Side-chain changes in an antibody Fv designed against a TNase-like protein

The target was a TNase-like domain-containing protein from Rhodobacterales. Its site consisted mostly of loops rich in arginine, lysine, tyrosine and glycine.

Target sequence: MYLIDGDTADVGNDRFRLVGYDTPETYKPRCRYEKALGDEATRRARQLVREAGTVEFIVLPGRDKYGRGLARIFLHGHDLGSILISEGLARPYRGGRRQSWCG

Starting Fv: VH: QVQLVQSGAEVKKPGASVKVSCKGSGYSFTKPNMHWVRQAPGQRLEWIGEIDSDSGEARYNQKFKGRVTLTVDISASTAYMELSSLRSEDTAVYYCAREDEDTQLVDIWGQGTLVTVSS VL: DVVMTQSPLSLPVTPGEPASISCRSSQSYDPDTGDYALNWYLQKPGQSPQLLIYGVSYRFSGVPDRFSGSGSGTDFTLKISRVEAEDVGVYYCMQDTRESITFGQGTKVEIK

Binder residues are marked HC for the heavy chain or LC for the light chain, and all others belong to the target. Numbering is sequential along each chain and follows no antibody scheme. Every structure and effect described here came from a computed prediction of the interface, and none was measured. Each step was made from and compared with the parent sequence, the best design up to that point.

The first step was LC D96N, in CDR-L3, and the predicted complex was looser than with the parent sequence. LC Asp96 had formed salt bridges with target Lys65 and Arg97. Asparagine still lay against Lys65 and hydrogen-bonded to it, but a neutral amide cannot form either bridge. Since the two side chains are similar in shape, charge was probably what mattered. The change was dropped.

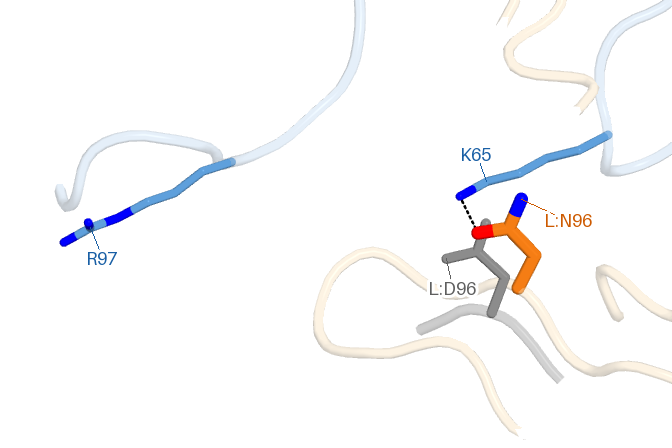
LC D96N beside target Lys65 and Arg97, with the old side chain in gray, the new one in orange and target residues in blue. Only one of the repeated predictions is pictured each time, with dashes for its possible hydrogen bonds; a bond that most other predictions lack is treated as absent in the text.

Next, HC R59D in CDR-H2 was paired with HC T103E in CDR-H3. According to the prediction, this variant bound far worse than the parent sequence. HC Arg59 had rested on target Arg97, while HC Thr103 had rested on Arg63 and shared a backbone hydrogen bond with Lys65. The variant could not be placed reliably, and this step alone could not divide the blame. Neither change was kept.

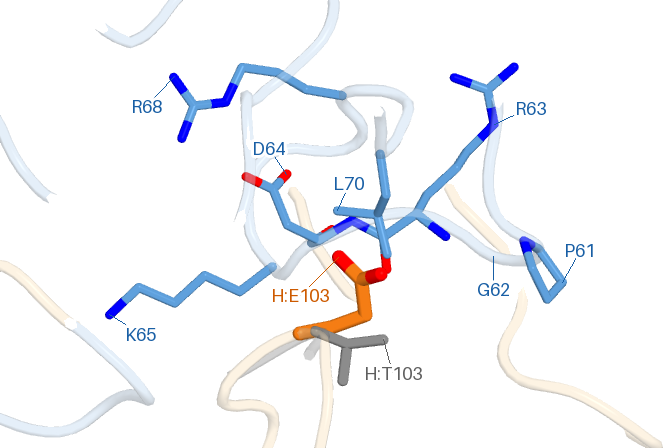
HC T103E laid onto the parent pose, near target Arg63, Asp64 and Lys65.

Honestly, the HC N33L mutant, altered in CDR-H1, looked like a wash in the prediction. HC Asn33 had only grazed target Gly95, Gly96 and Arg97. Leucine settled against both glycines, and HC Arg59 gained a hydrogen bond to the Arg97 backbone. The added contacts brought no clear benefit, so the parent sequence stood.

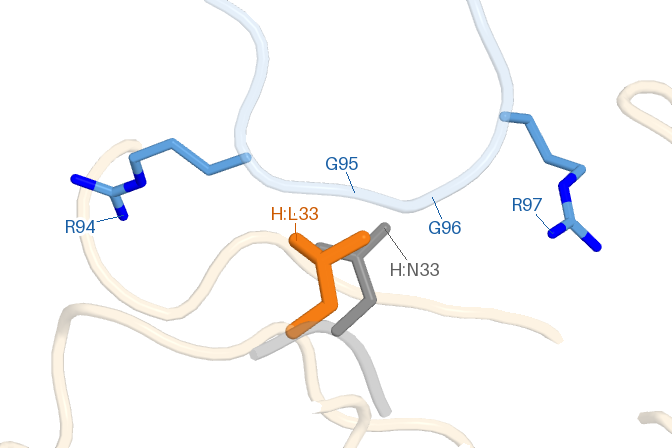
HC N33L beside the target stretch from Arg94 to Arg97.

HC H35W in CDR-H1, together with HC E99L in CDR-H3, seemed to diminish predicted affinity. HC His35 had brushed target Arg97, and HC Glu99 had formed a salt bridge with it and a hydrogen bond to the Gly96 backbone. No trustworthy pose emerged. Leucine can supply neither polar interaction, and tryptophan may have been too bulky, but their effects were not separated. Both were discarded.

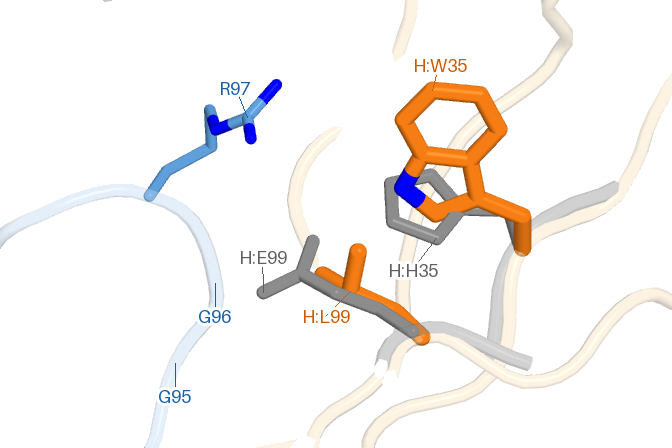
HC H35W and HC E99L laid onto the parent pose, with target Gly95, Gly96 and Arg97.

With LC G55I introduced in CDR-L2, the computed affinity fell sharply. LC Gly55 had been close enough to target Lys65 for their backbones to hydrogen-bond. The new arrangement was uncertain, but isoleucine branches right beside the main chain and may have obstructed that close approach. Glycine stayed.

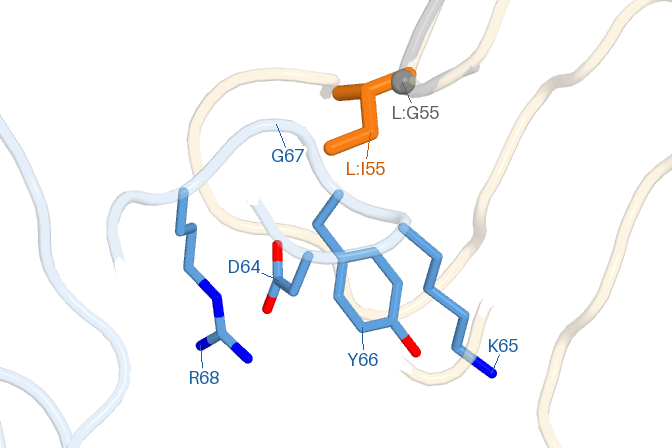
LC G55I laid onto the parent pose, near target Lys65, Tyr66 and Gly67.

Two CDR-H3 changes, HC E101Y and HC Q104Y, made predicted binding much weaker. HC Glu101 had been at the fringe of target Arg94 and Gly95, while HC Gln104 had fitted against Lys65 and Gly95. Two aromatic rings may have crowded this loop, although there was no dependable structure to confirm it. The pair was dropped.

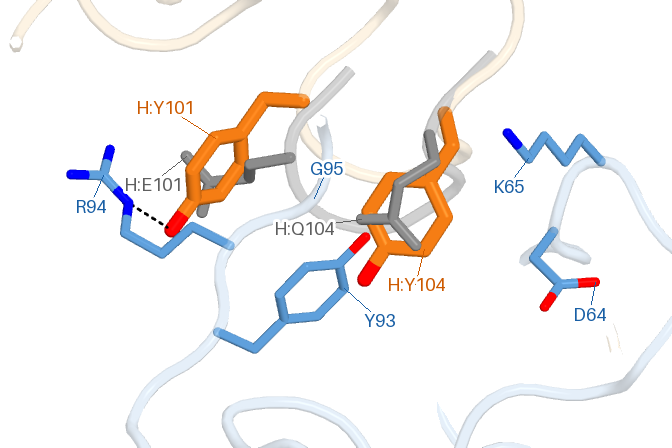
HC E101Y and HC Q104Y with target Lys65, Tyr93, Arg94 and Gly95.

The complex bearing HC D102L in CDR-H3 and LC G55N was predicted to be about as tight as with the parent sequence, which was retained. HC position 102 remained peripheral. LC Asn55 lay along target Lys65, Tyr66 and Gly67, and a hydrogen bond to the Tyr66 backbone replaced glycine's bond to Lys65. Elsewhere, LC Thr33 reached Lys28 and LC Tyr54 lost Asp64. LC position 55 could therefore hold a side chain, perhaps provided it could bond to the target's backbone.

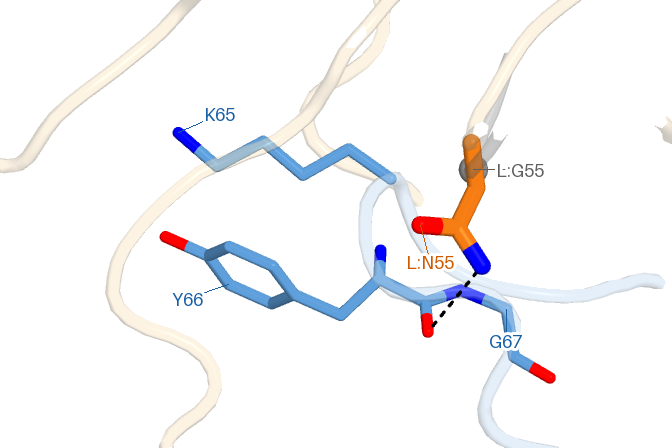
LC G55N with target Lys65, Tyr66 and Gly67.

According to the prediction, the variant combining HC T103A and LC G55E bound far worse than the parent sequence. Both original residues had hydrogen-bonded to the backbone of target Lys65, and the variant had no reliable placement. Alanine may have given up threonine's contact with Arg63, or glutamate may have fitted poorly in glycine's place. Neither went forward.

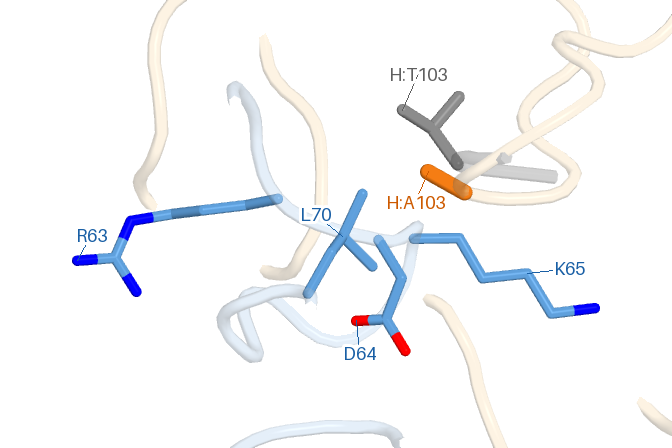
HC T103A laid onto the parent pose, with target Arg63, Asp64, Lys65 and Leu70.

The LC T33S mutant, in CDR-L1, looked like a wash for predicted binding. Serine leaned on target Tyr27 as threonine had, and HC Gln104 picked up a contact with Tyr93. Threonine's extra methyl group thus appeared dispensable here, but removing it offered no advantage and the change was left behind.

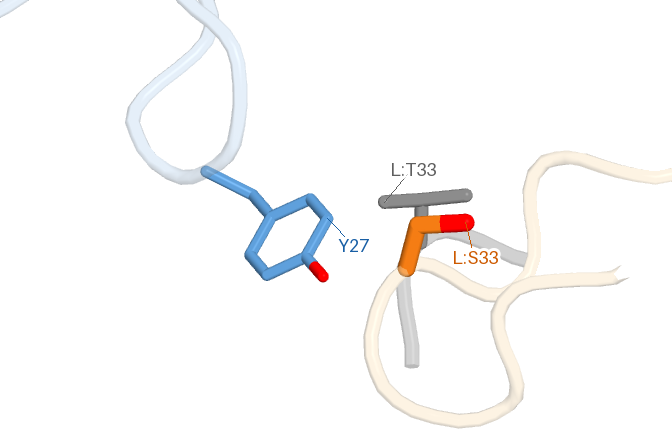
LC T33S beside target Tyr27.

HC T103E on its own seemed to diminish computed affinity and was not kept. Its contacts could not be assigned with confidence, but a long, charged side chain may have been a poor substitute for compact threonine, even next to the positive target Arg63. The loss was smaller than when HC R59D accompanied it, suggesting that reversing the charge of HC Arg59 had added its own cost.

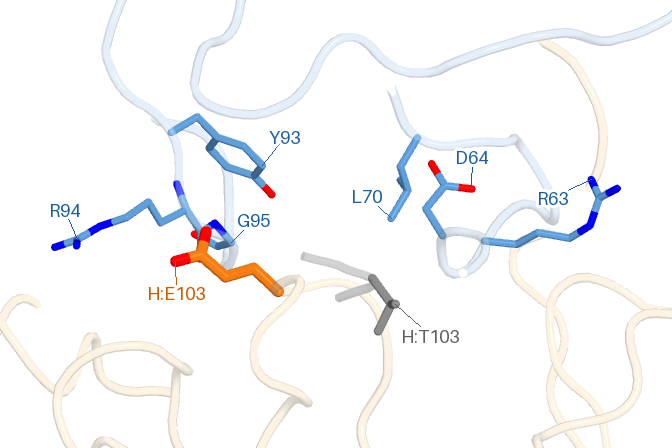
HC T103E laid onto the parent pose, among target Arg63, Asp64, Leu70 and Tyr93.

With HC T103S and HC L105F introduced in CDR-H3, the modelled affinity fell. HC Thr103 had lain against target Arg63 and HC Leu105 against Lys65, but the new contacts were uncertain. Serine offers less surface and phenylalanine needs more room, so either could have disturbed the fit. The parent sequence stood.

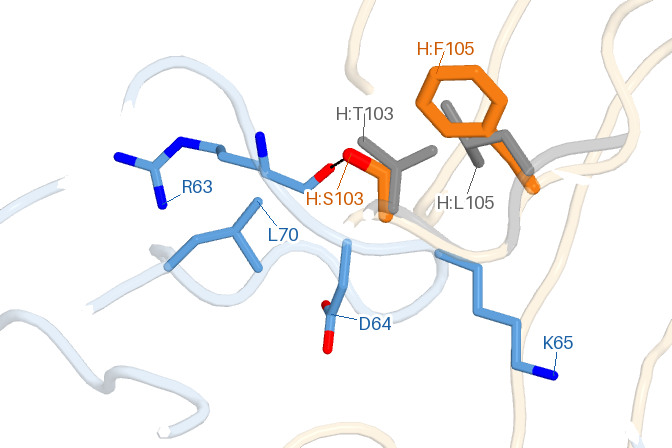
HC T103S and HC L105F with target Arg63, Asp64, Lys65 and Leu70.

HC N33V made predicted binding much stronger and entered the parent sequence. Where asparagine had skimmed the target loop, valine sat against Gly95 and Gly96. HC Gln104 also gained contact with Tyr93, and LC Thr33 with Lys28. Glycines leave their backbone exposed for a nonpolar group to cover. Yet leucine had reached the same glycines without benefit, so contacts alone did not explain the gain. Valine's shorter, more rigid shape may have fitted better.

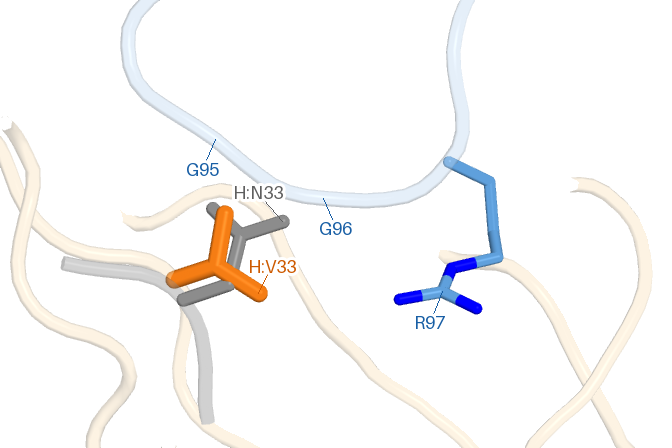
HC N33V beside target Gly95, Gly96 and Arg97.

The complex bearing HC S28T in CDR-H1 and LC R98D in CDR-L3 was predicted to be tighter than with the parent sequence. HC position 28 had no lasting target contact before or after. LC Arg98 had sat near the like-charged target Arg30, whereas aspartate formed a salt bridge with it. Turning repulsion into attraction was a plausible cause, though it was not tested alone. LC Thr33 lost its contact with Lys28 and LC Gly34 its backbone hydrogen bond to Tyr66. Both changes were carried forward.

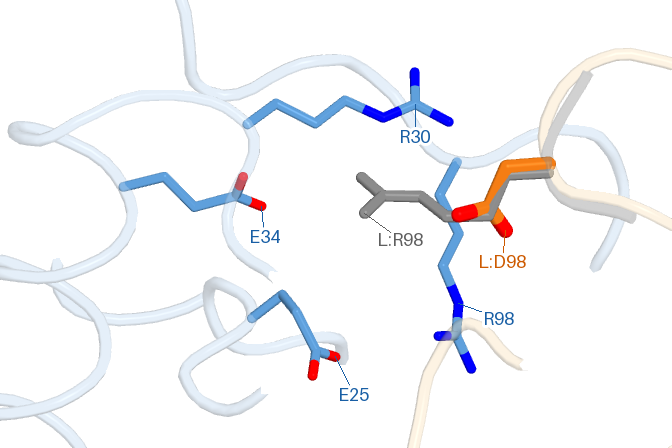
LC R98D with target Glu25, Arg30, Glu34 and Arg98.

According to the prediction, the variant with HC D52N in CDR-H2 and LC T97S in CDR-L3 bound better than the parent sequence, and both changes were kept. HC Asp52 had made no consistent contact, and asparagine only brushed target Gly95. LC Ser97 preserved threonine's backbone hydrogen bond to Arg97. These local differences explained little. The benefit may have been indirect, since HC Pro32 now rested on Arg94, HC Glu101 formed a salt bridge with it, and LC Thr33 lay against Tyr27.

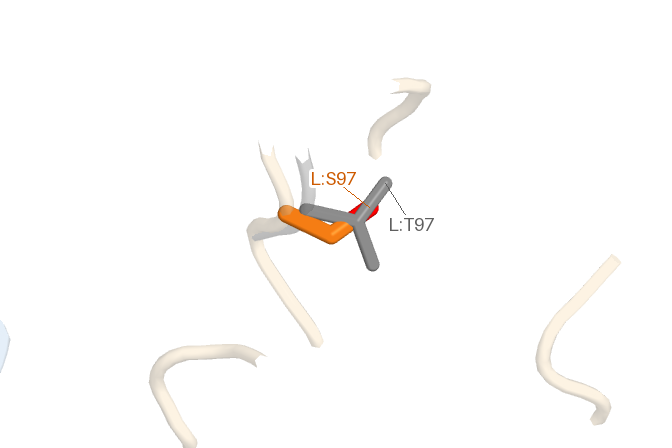
LC T97S, with no target residue near enough to be drawn.

Honestly, the mutant with HC P32L in CDR-H1 and HC E101M in CDR-H3 looked like a step backward in the prediction. Leucine lost proline's contact with target Arg94, and methionine still touched that arginine but could not pair with its charge. The HC Thr30 backbone hydrogen bond and HC Asp54 salt bridge to Arg94 also disappeared. This thinning of the network around Arg94 probably explained the result, and both changes were dropped.

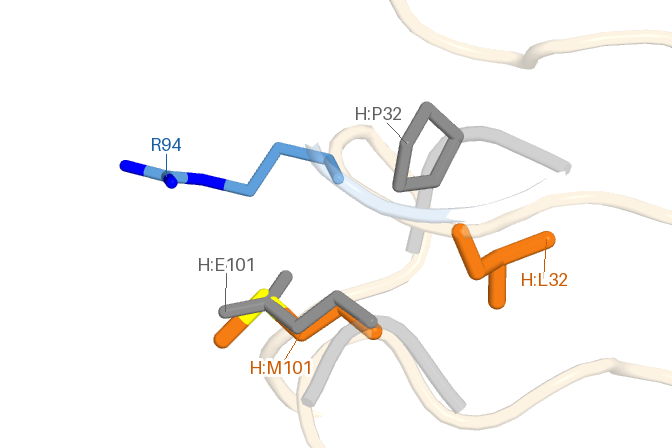
HC P32L and HC E101M around target Arg94.

HC T103A by itself seemed to diminish predicted affinity greatly and was rejected. Alanine kept the backbone hydrogen bond with target Lys65 but lost the contact with Arg63. The pose shifted, HC Pro32 came off Arg94, and the salt bridges from HC Glu101 to Arg94 and LC Asp35 to Lys28 broke. Threonine's side chain therefore appeared to help seat the whole Fv, consistent with the poorer showing of every variant that replaced it.

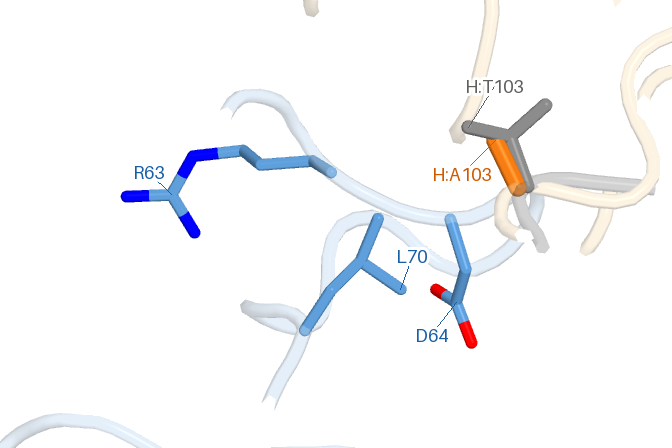
HC T103A with target Arg63, Asp64 and Leu70.

The best design overall carried HC S28T, HC N33V, HC D52N, LC T97S and LC R98D, and was predicted to bind far better than the starting Fv.

Final Fv: VH: QVQLVQSGAEVKKPGASVKVSCKGSGYTFTKPVMHWVRQAPGQRLEWIGEINSDSGEARYNQKFKGRVTLTVDISASTAYMELSSLRSEDTAVYYCAREDEDTQLVDIWGQGTLVTVSS VL: DVVMTQSPLSLPVTPGEPASISCRSSQSYDPDTGDYALNWYLQKPGQSPQLLIYGVSYRFSGVPDRFSGSGSGTDFTLKISRVEAEDVGVYYCMQDSDESITFGQGTKVEIK

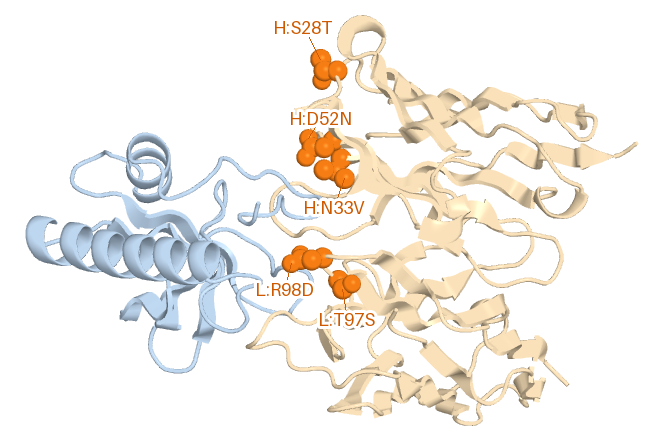
The whole final complex, with the target in pale blue, the binder in pale orange and side chains that differ from the start as orange spheres.

Taken together, the predictions favored acidic side chains placed against the target's basic residues. In the final model, LC Asp96 paired with target Lys65 and Arg97, HC Glu50 with Arg97, and HC Asp54 and HC Glu101 with Arg94. LC Asp32 met Arg15 and LC Asp35 met Lys28. LC Asp98 now paired with target Arg98, leaving Arg30 to LC Glu99.

They also favored compact residues where the loops met: valine at HC 33 against target Gly95 and Gly96, and threonine at HC 103 against Arg63. HC Gln104 and HC Leu105 flanked Lys65, and LC Gly55 bonded to its backbone, with asparagine tolerated at that LC position in one pairing. LC 33 accepted either threonine or serine beside Tyr27.

The predictions disfavored neutralizing LC Asp96, replacing HC Thr103, even with an acid, and putting isoleucine at LC 55. Less certainly, because the changes came in pairs, they argued against aspartate at HC 59, nonpolar replacements for HC Glu99 or HC Glu101, and added aromatic bulk in CDR-H3.